# An antibody Fv against a lipoyl-binding domain protein

The target, a lipoyl-binding domain-containing protein from Bacillaceae: MMEYEVFPKRWGNGQIITSPVKGSVVCIRVETGGKVLEQELIVMIREERGNVKQILTGTNGIVDKVSVKVGDKVVRGDVLLFIKEVL

The starting Fv: VH: QVQLVQSGAEVKKPGSSVKVSCKASGGILSRLLISWVRQAPGQGLEWMGWILPIIGITNYAQKFQGRVIITADESSNTAYMELNSLKSEDTAVYYCAKVFLEISERTGPATITPLDIWGQGTMVTVSS VL: DIVLTQTPLSLPVSLGDQASISCRSSQSLLNSDGDNLLHWYLQKPGQSPKLLIYKASNRASGVPDRFSGSGSGTDFTLKISRVEAEDLGVYFCSQSAGKFTFTFGAGTKLELK

In silico complex, binder last:
């Protein structure tokens, strides 16, 4: 199993989290309104070949919105969630 | 793969408004970044703005600031571009297009790359 | 704003010719990762633009290998090694390096002599 860290992109007052791969969402460790800490694992995506990508936060913050559920299929570049930064 | 399906052609009078729709068929709008680009007859491409539907934030080209409103409706899976105070020079084909957001597998800033999926275009004719 | 200048604006060719289109940027399009954020689109008559080349030299899926992109920083070139009838249309360069904005070149019309 090959795993990668993916850091969110800064947009306005927060960060968007996008999928690095085409695959299926196998784990979501956060929910809307939940607090997250920098380097926290938030989403895992299984590729078609079976490898799992681990997605971490790049900031402390509050999860503002989640656009995926476990079992959902995603493609590379899909926006998965948005984290509002806490300063 | 997502397809961007736009509303049909419109004929408008000067001073009115137009609202063009862009449905994310086969995809989920809140997972996309949607840009709007127009093309006057016989002319080049002109970027108008984009929307990040997950949180509803927008960025408009300065030329269109104050006249364009880009919105997203997650329940209908559709983005909209509204252009107000129409003039004859607003006669153009209006496209929506998906922006590809490249992800570094290492720490680094977000990179906006190309418009990889385009809608079919919507002709808007403004005639007096 | 980043200005893109395409030359020529019109490029008459015969089928089988090599064609070369230039795009020059008023600012460097090279980002901190070493990527040139310059892209090429083809718009065939009556169609939406379609992506040909991204990040200066990468062919999009399904684009024939007779298309190649090159250049770095401010000067970029799109080449077609043997022009076919399906290649006729207007070519646009575009940049995505400016703070979440896009600009386009004026276009180059590839047309038969």
């Amino acid at each position: 199993m090959m795993e990668y860290e993916v850091f969110p992109k800064r947009w306005g007052n927060g960060q968007i989290i996008t999928s690095p791969v085409k695959g299926s969402v196998v784990c979501i460790r956060v929910e809307t309104g939940g607090k997250v800490l920098e380097q926290e694992l938030i989403v895992m995506i299984r590729e078609e070949r079976g490898n799992v990508k681990q997605i971490l936060t790049g900031t402390n913050g509050i999860v503002d919105k989640v656009s995926v559920k476990v079992g959902d299929k995603v493609v590379r570049g899909d926006v998965l969630l948005f984290i509002k930064e806490v300063l | 793969q997502v397809q961007l399906v736009q509303s049909g052609a419109e004929v408008k009078k000067p001073g009115s408004s137009v609202k063009v729709s862009c449905k994310a068929s086969g995809g989920i709008l809140s997972r996309l970044l949607i840009s709007w680009v127009r093309q006057a007859p016989g002319q080049g491409l002109e970027w108008m703005g984009w929307i990040l539907p997950i949180i509803g934030i927008t960025n408009y080209a300065q030329k269109f600031q104050g006249r364009v409103i880009i919105t997203a409706d997650e329940s209908s899976n559709t983005a909209y571009m509204e252009l107000n105070s129409l003039k004859s020079e607003d006669t153009a084909v209006y496209y929506c297009a998906k922006v590809f957001l490249e992800i570094s597998e290492r720490t680094g800033p977000a990179t906006i790359t190309p418009l990889d999926i385009w809608g079919q275009g919507t002709m808007v004719t403004v005639s007096s | 704003d980043i200005v893109l200048t395409q030359t020529p604006l019109s490029l008459p060719v015969s089928l089988g010719d090599q064609a070369s289109i230039s795009c020059r940027s008023s600012q460097s399009l090279l980002n901190s990762d070493g990527d040139n954020l310059l892209h090429w689109y083809l718009q065939k008559p009556g169609q939406s633009p379609k992506l040909l080349i991204y990040k200066a030299s990468n062919r999009a899926s399904g684009v024939p290998d007779r298309f190649s992109g090159s250049g770095s920083g401010t000067d970029f070139t799109l080449k077609i090694s043997r022009v076919e009838a399906e290649d006729l249309g207007v070519y646009f360069c575009s940049q995505s390096a400016g703070k979440f904005t896009f600009t386009f070149g004026a276009g180059t019309k590839l047309e038969l002599k």

Let's begin with the site. The target offered a loop bearing K9 and W11, a strand through I16 and T18, a hydrophobic patch of V79, L81 and F82, and charged residues including K65, D72, R76 and D78.

I'll mark binder residues HC for heavy chain or LC for light chain, numbered sequentially along each; unmarked residues are the target's. Every structure and binding effect here was computed, and none was measured in a laboratory.

## HC R31K/S104M

In CDR-H1, HC R31 formed a salt bridge with D72 and hydrogen-bonded to the backbone of S67 and K73. HC S104, in CDR-H3, only grazed V6 and K9.

With HC R31K/S104M, predicted binding diminished, and the model could not place the complex reliably. Lysine keeps the charge but perhaps could not reproduce arginine's fan of hydrogen bonds, though methionine may share the blame.

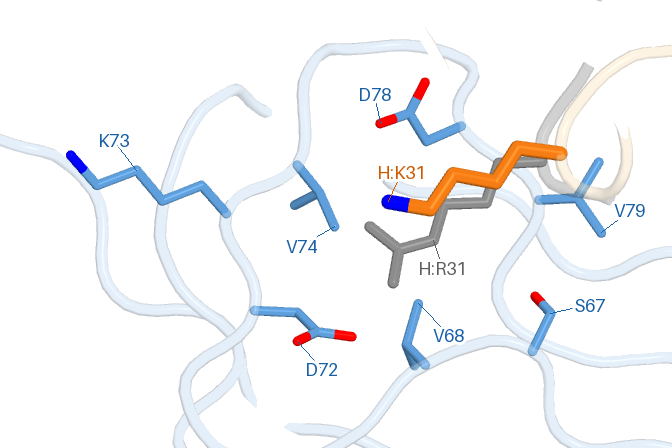
HC R31K near S67, D72 and K73, with the old side chain gray, the new one orange and target residues blue. Each close-up shows one of several predicted models, with close polar atoms joined by dashes; the text follows the consensus of the predictions, so the two can differ.

## HC L32M/L52Q

HC L32 brushed D78 and V79, while HC L52, in CDR-H2, lay against W11 and I16.

Where these mutations were made, computed affinity slipped. No dependable pose emerged, but a polar glutamine plausibly suited those hydrophobic neighbours poorly.

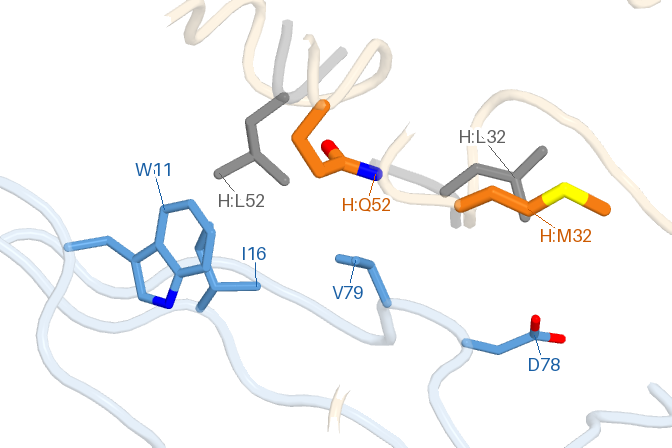
HC L32M/L52Q with W11, I16, D78 and V79.

## HC I55Y/LC F100L

Both original residues touched aromatic rings: HC I55 met F82, and LC F100, in CDR-L3, met W11.

For this variant, predicted association was disfavored relative to the running best, still the starting design. Its placement was uncertain. Tyrosine may have crowded F82, or leucine may have covered W11 less well.

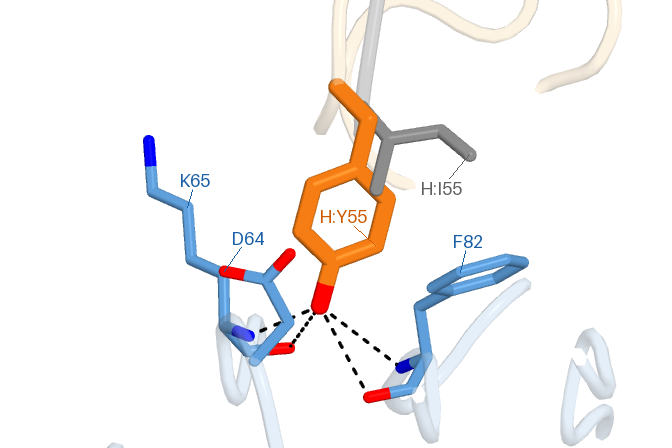
HC I55Y beside D64, K65 and F82.

## HC I103S

In CDR-H3, HC I103 rested against T18.

The HC I103S variant was predicted to bind far more strongly, and became the running best. Serine hydrogen-bonded to both the side chain and backbone of T18, and HC L101 gained a backbone hydrogen bond there too. A small hydroxyl apparently satisfied polar groups that isoleucine could only cover, outweighing a lost salt bridge between HC E74 and K65.

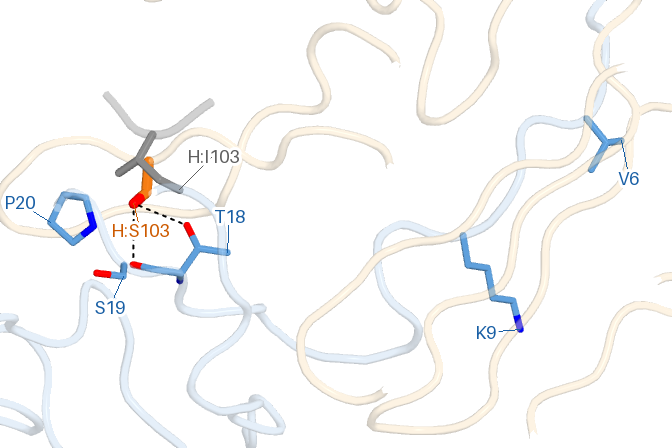
HC I103S beside T18, S19 and P20.

## HC R31Y/LC T101K

HC R31 still held D72 and the nearby backbone; LC T101 had no persistent contact.

So here was the deal with this variant: it was predicted to bind much worse, with no trustworthy pose. Tyrosine cannot form that salt bridge, a likely cost, although the added lysine was never tested alone.

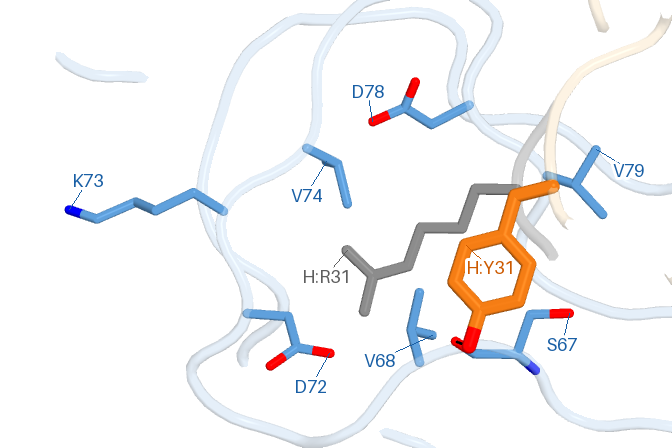
HC R31Y near S67, D72, K73 and D78.

## HC F100L/S104P

HC F100, in CDR-H3, leaned on R76 and G77, and HC S104 skimmed P20.

The pair, we should note, weakened predicted affinity. Leucine hardly reached R76, proline made no lasting contact, and the hydrogen bond from HC L101 to T18 disappeared. Losing the broad ring or constraining the loop could each explain that.

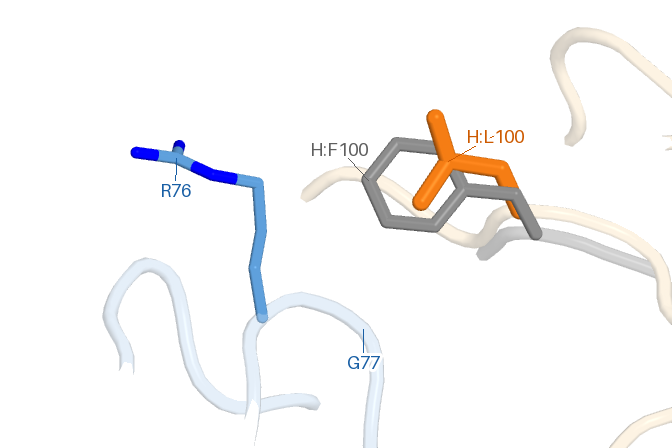
HC F100L beside R76 and G77.

## HC L33Y

HC L33, in CDR-H1, was one of the side chains nestled against W11.

With HC L33Y, modelled binding diminished sharply, and the complex had no convincing arrangement. As this mutation came alone, I would infer that the space beside W11 suited leucine better than a larger ring.

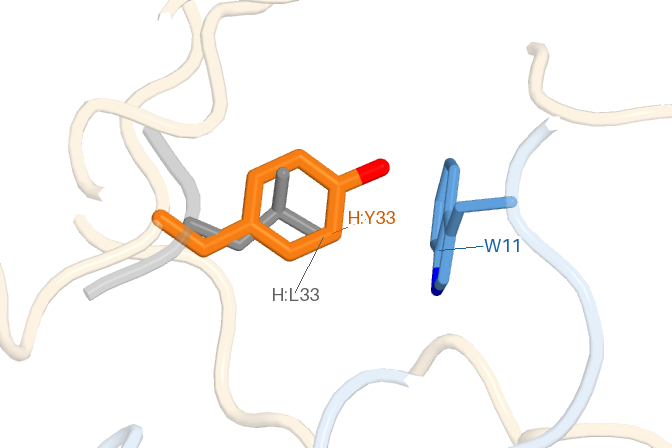
HC L33Y next to W11.

## HC L52E/LC G98P

At this point HC L52 contacted I16, and LC G98, in CDR-L3, lightly touched F7.

Where both were replaced, predicted affinity fell steeply, and the pose was unresolved. Burying a charge against I16 would be costly, echoing the glutamine result, but proline could also have distorted its loop.

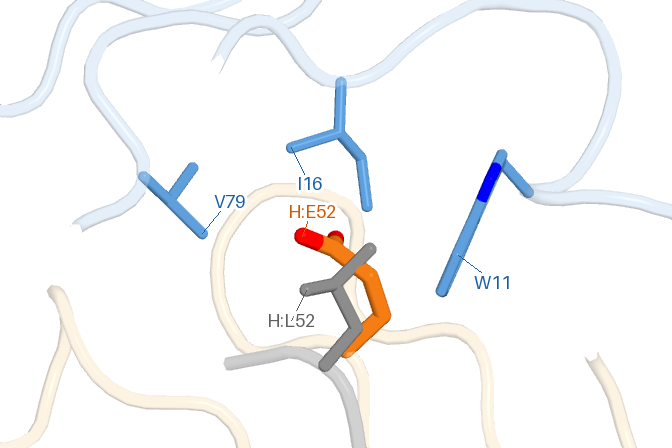
HC L52E, laid onto the earlier design's pose, with W11, I16 and V79.

## HC S30Y/L101Y

HC S30 sat at the fringe of S67 and V79. HC L101 touched W11 and T18, with a backbone hydrogen bond to the latter.

For the binder carrying both tyrosines, computed association was strongly disfavored relative to the running best. Without a reliable structure, crowding at either position remained only a guess.

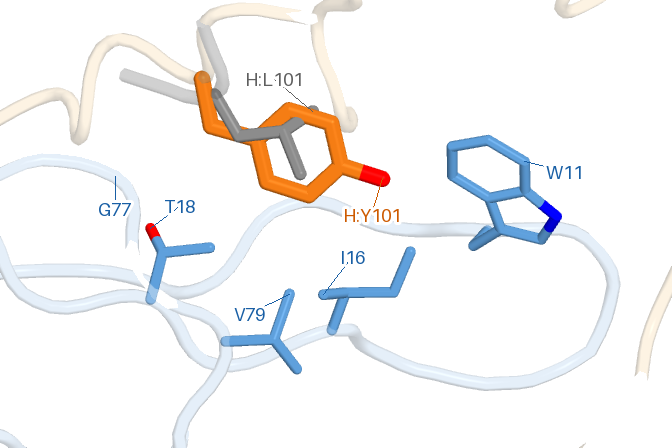
HC L101Y among W11, I16 and T18.

## HC I54L/P109V

HC I54, in CDR-H2, contacted K65, V79 and L81, while HC P109, in CDR-H3, lay against Q15.

This variant probably bound more strongly, by prediction, and both mutations were carried forward. Leucine touched K65, S67 and L81, and valine reached K9 as well as Q15. HC L52 picked up V79 and F82, and HC A110 picked up I16, although HC R31 lost its bond to S67. Both loops seemed to settle more snugly, so I can't credit either mutation alone.

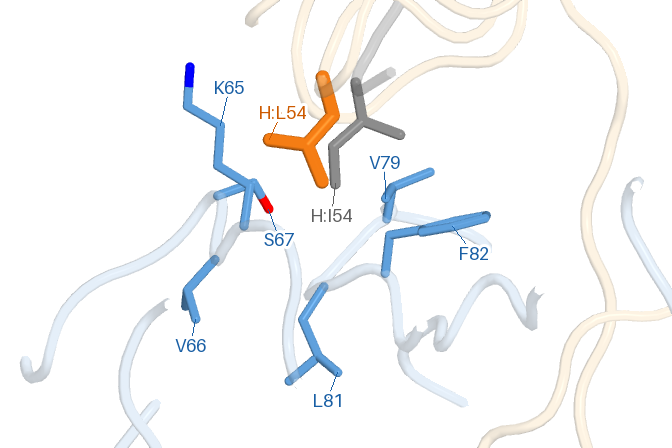
HC I54L with K65, S67, V79 and L81.

## HC L33W

HC L33 was still seated against W11.

Here the story was much worse predicted binding. The tryptophan met I16 instead, and the binder shifted. That cost the contact of HC L52 with F82, the bond from HC L101 to T18, and a salt bridge between LC D33 and K9. As with tyrosine, the ring seemed too large.

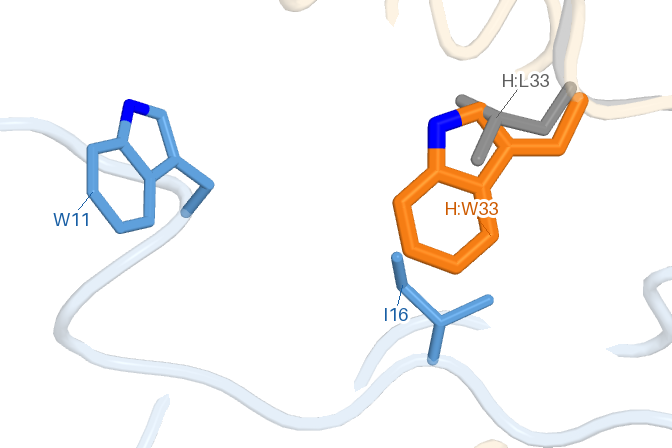
HC L33W with W11 and I16.

## HC R31Y/T107V

HC R31 now paired with both D72 and D78, and HC T107, in CDR-H3, touched G58.

These mutations greatly weakened predicted affinity and left the pose in doubt. Tyrosine had now fared badly with different partners, which pointed toward the lost arginine without clearing the valine.

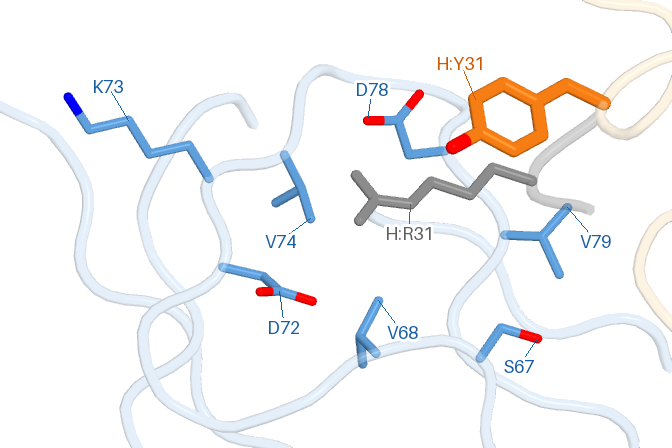
HC R31Y near D72, K73 and D78.

## HC I55L/F100L

HC I55 lay against F82, and HC F100 against R76 and G77.

With the leucines in place, computed binding diminished greatly. HC L55 touched D64, K65 and F82, but HC L100 lost hold of the target, and the pose moved. New CDR-H3 contacts along T18 to P20 came at the expense of others, including a salt bridge from HC E102 to R76. Losing the ring was again a suspect, though never isolated.

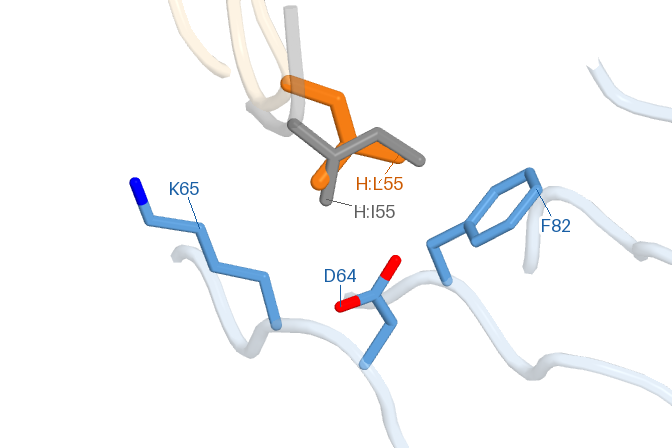
HC I55L beside D64, K65 and F82.

## HC I57K/LC G98D

HC I57, in CDR-H2, touched F82; LC G98 made no sustained contact.

Where these mutations were made, predicted affinity climbed, giving a new running best. Yet the lysine only grazed W11 and G12, and the aspartate found no steady partner. The contacts did not explain this gain.

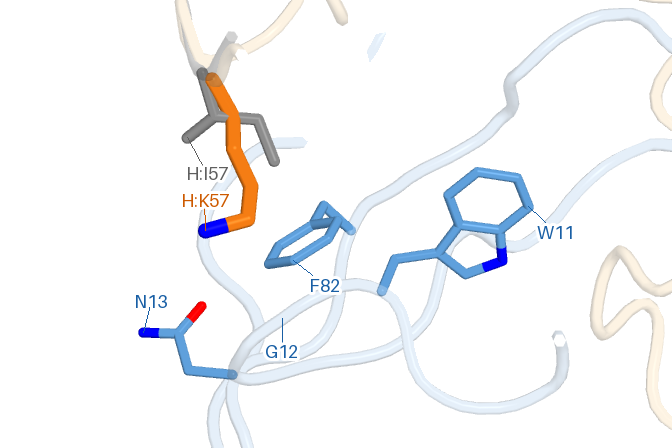
HC I57K with W11, G12 and F82.

## HC L54I/S103I

This variant restored two starting residues. HC L54 had been touching K65, S67 and L81, and HC S103 hydrogen-bonding to T18.

Predicted association was heavily disfavored relative to the running best. HC I54 returned to V79, HC L52 lost that contact, and HC R31 gave up its D78 salt bridge while regaining other contacts. HC I103 merely rested against T18. Given the serine's earlier effect alone, its missing hydrogen bonds probably accounted for much of the drop.

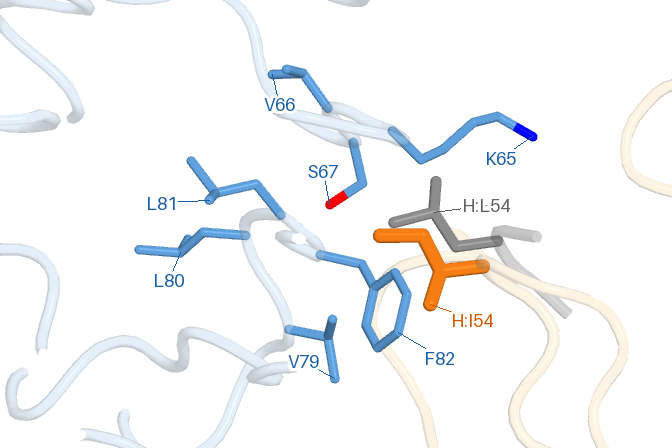
HC L54I with K65, S67, V79 and L81.

## HC L52I

HC L52 spanned I16, V79 and F82.

The HC L52I variant was expected to bind far less strongly. Isoleucine touched W11 and I16 instead, the salt bridges to R76 and K9 vanished, and LC F100 lost P8. Hydrophobicity was evidently not enough: branching closer to the backbone may have spoiled the fit.

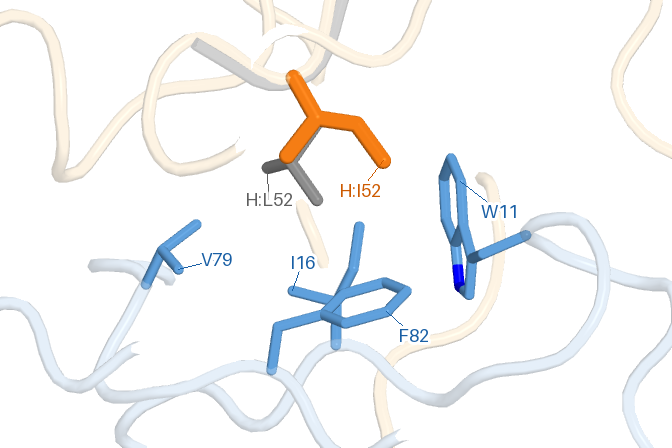
HC L52I among W11, I16, V79 and F82.

## What this target wants

The best design carried HC I54L/I57K/I103S/P109V and LC G98D. It had a confidently modelled interface and far better predicted binding than the start.

Its sequence: VH: QVQLVQSGAEVKKPGSSVKVSCKASGGILSRLLISWVRQAPGQGLEWMGWILPLIGKTNYAQKFQGRVIITADESSNTAYMELNSLKSEDTAVYYCAKVFLESSERTGVATITPLDIWGQGTMVTVSS VL: DIVLTQTPLSLPVSLGDQASISCRSSQSLLNSDGDNLLHWYLQKPGQSPKLLIYKASNRASGVPDRFSGSGSGTDFTLKISRVEAEDLGVYFCSQSADKFTFTFGAGTKLELK

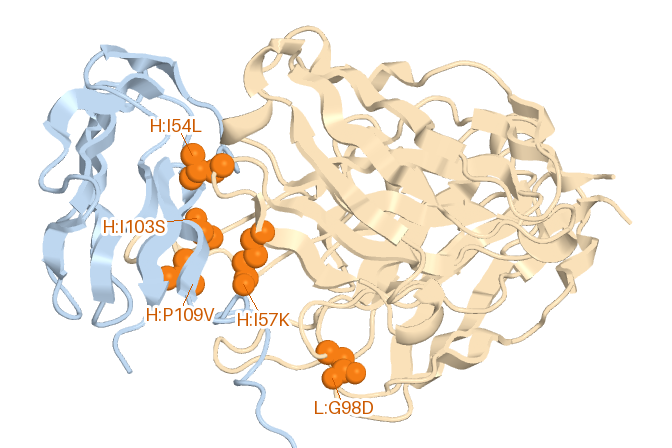
The whole final complex, with the target pale blue, the binder pale orange and side chains that differ from the start as orange spheres.

So what should you take home? The predictions favored a small hydrogen-bonding side chain at HC 103, where serine engaged T18 while the CDR-H3 backbone bonded to I16, T18 and L56. Around W11, they favored leucine at HC 33, in a cluster with HC W50, HC L101 and LC F100. Across I16, V79 and F82, they favored leucine specifically at HC 52.

From paired mutations, and so less certainly, they favored arginine at HC 31 facing D72 and D78, phenylalanine at HC 100 against R76, isoleucine at HC 55, and HC L54 together with HC V109. Salt bridges from HC E102 to R76 and LC D33 to K9 completed the interface.

They argued against large rings at HC 33, polar or beta-branched residues at HC 52, and isoleucine at HC 103. Even swapping leucine for its isomer could bring a large predicted loss, so shape deserved as much attention as chemistry.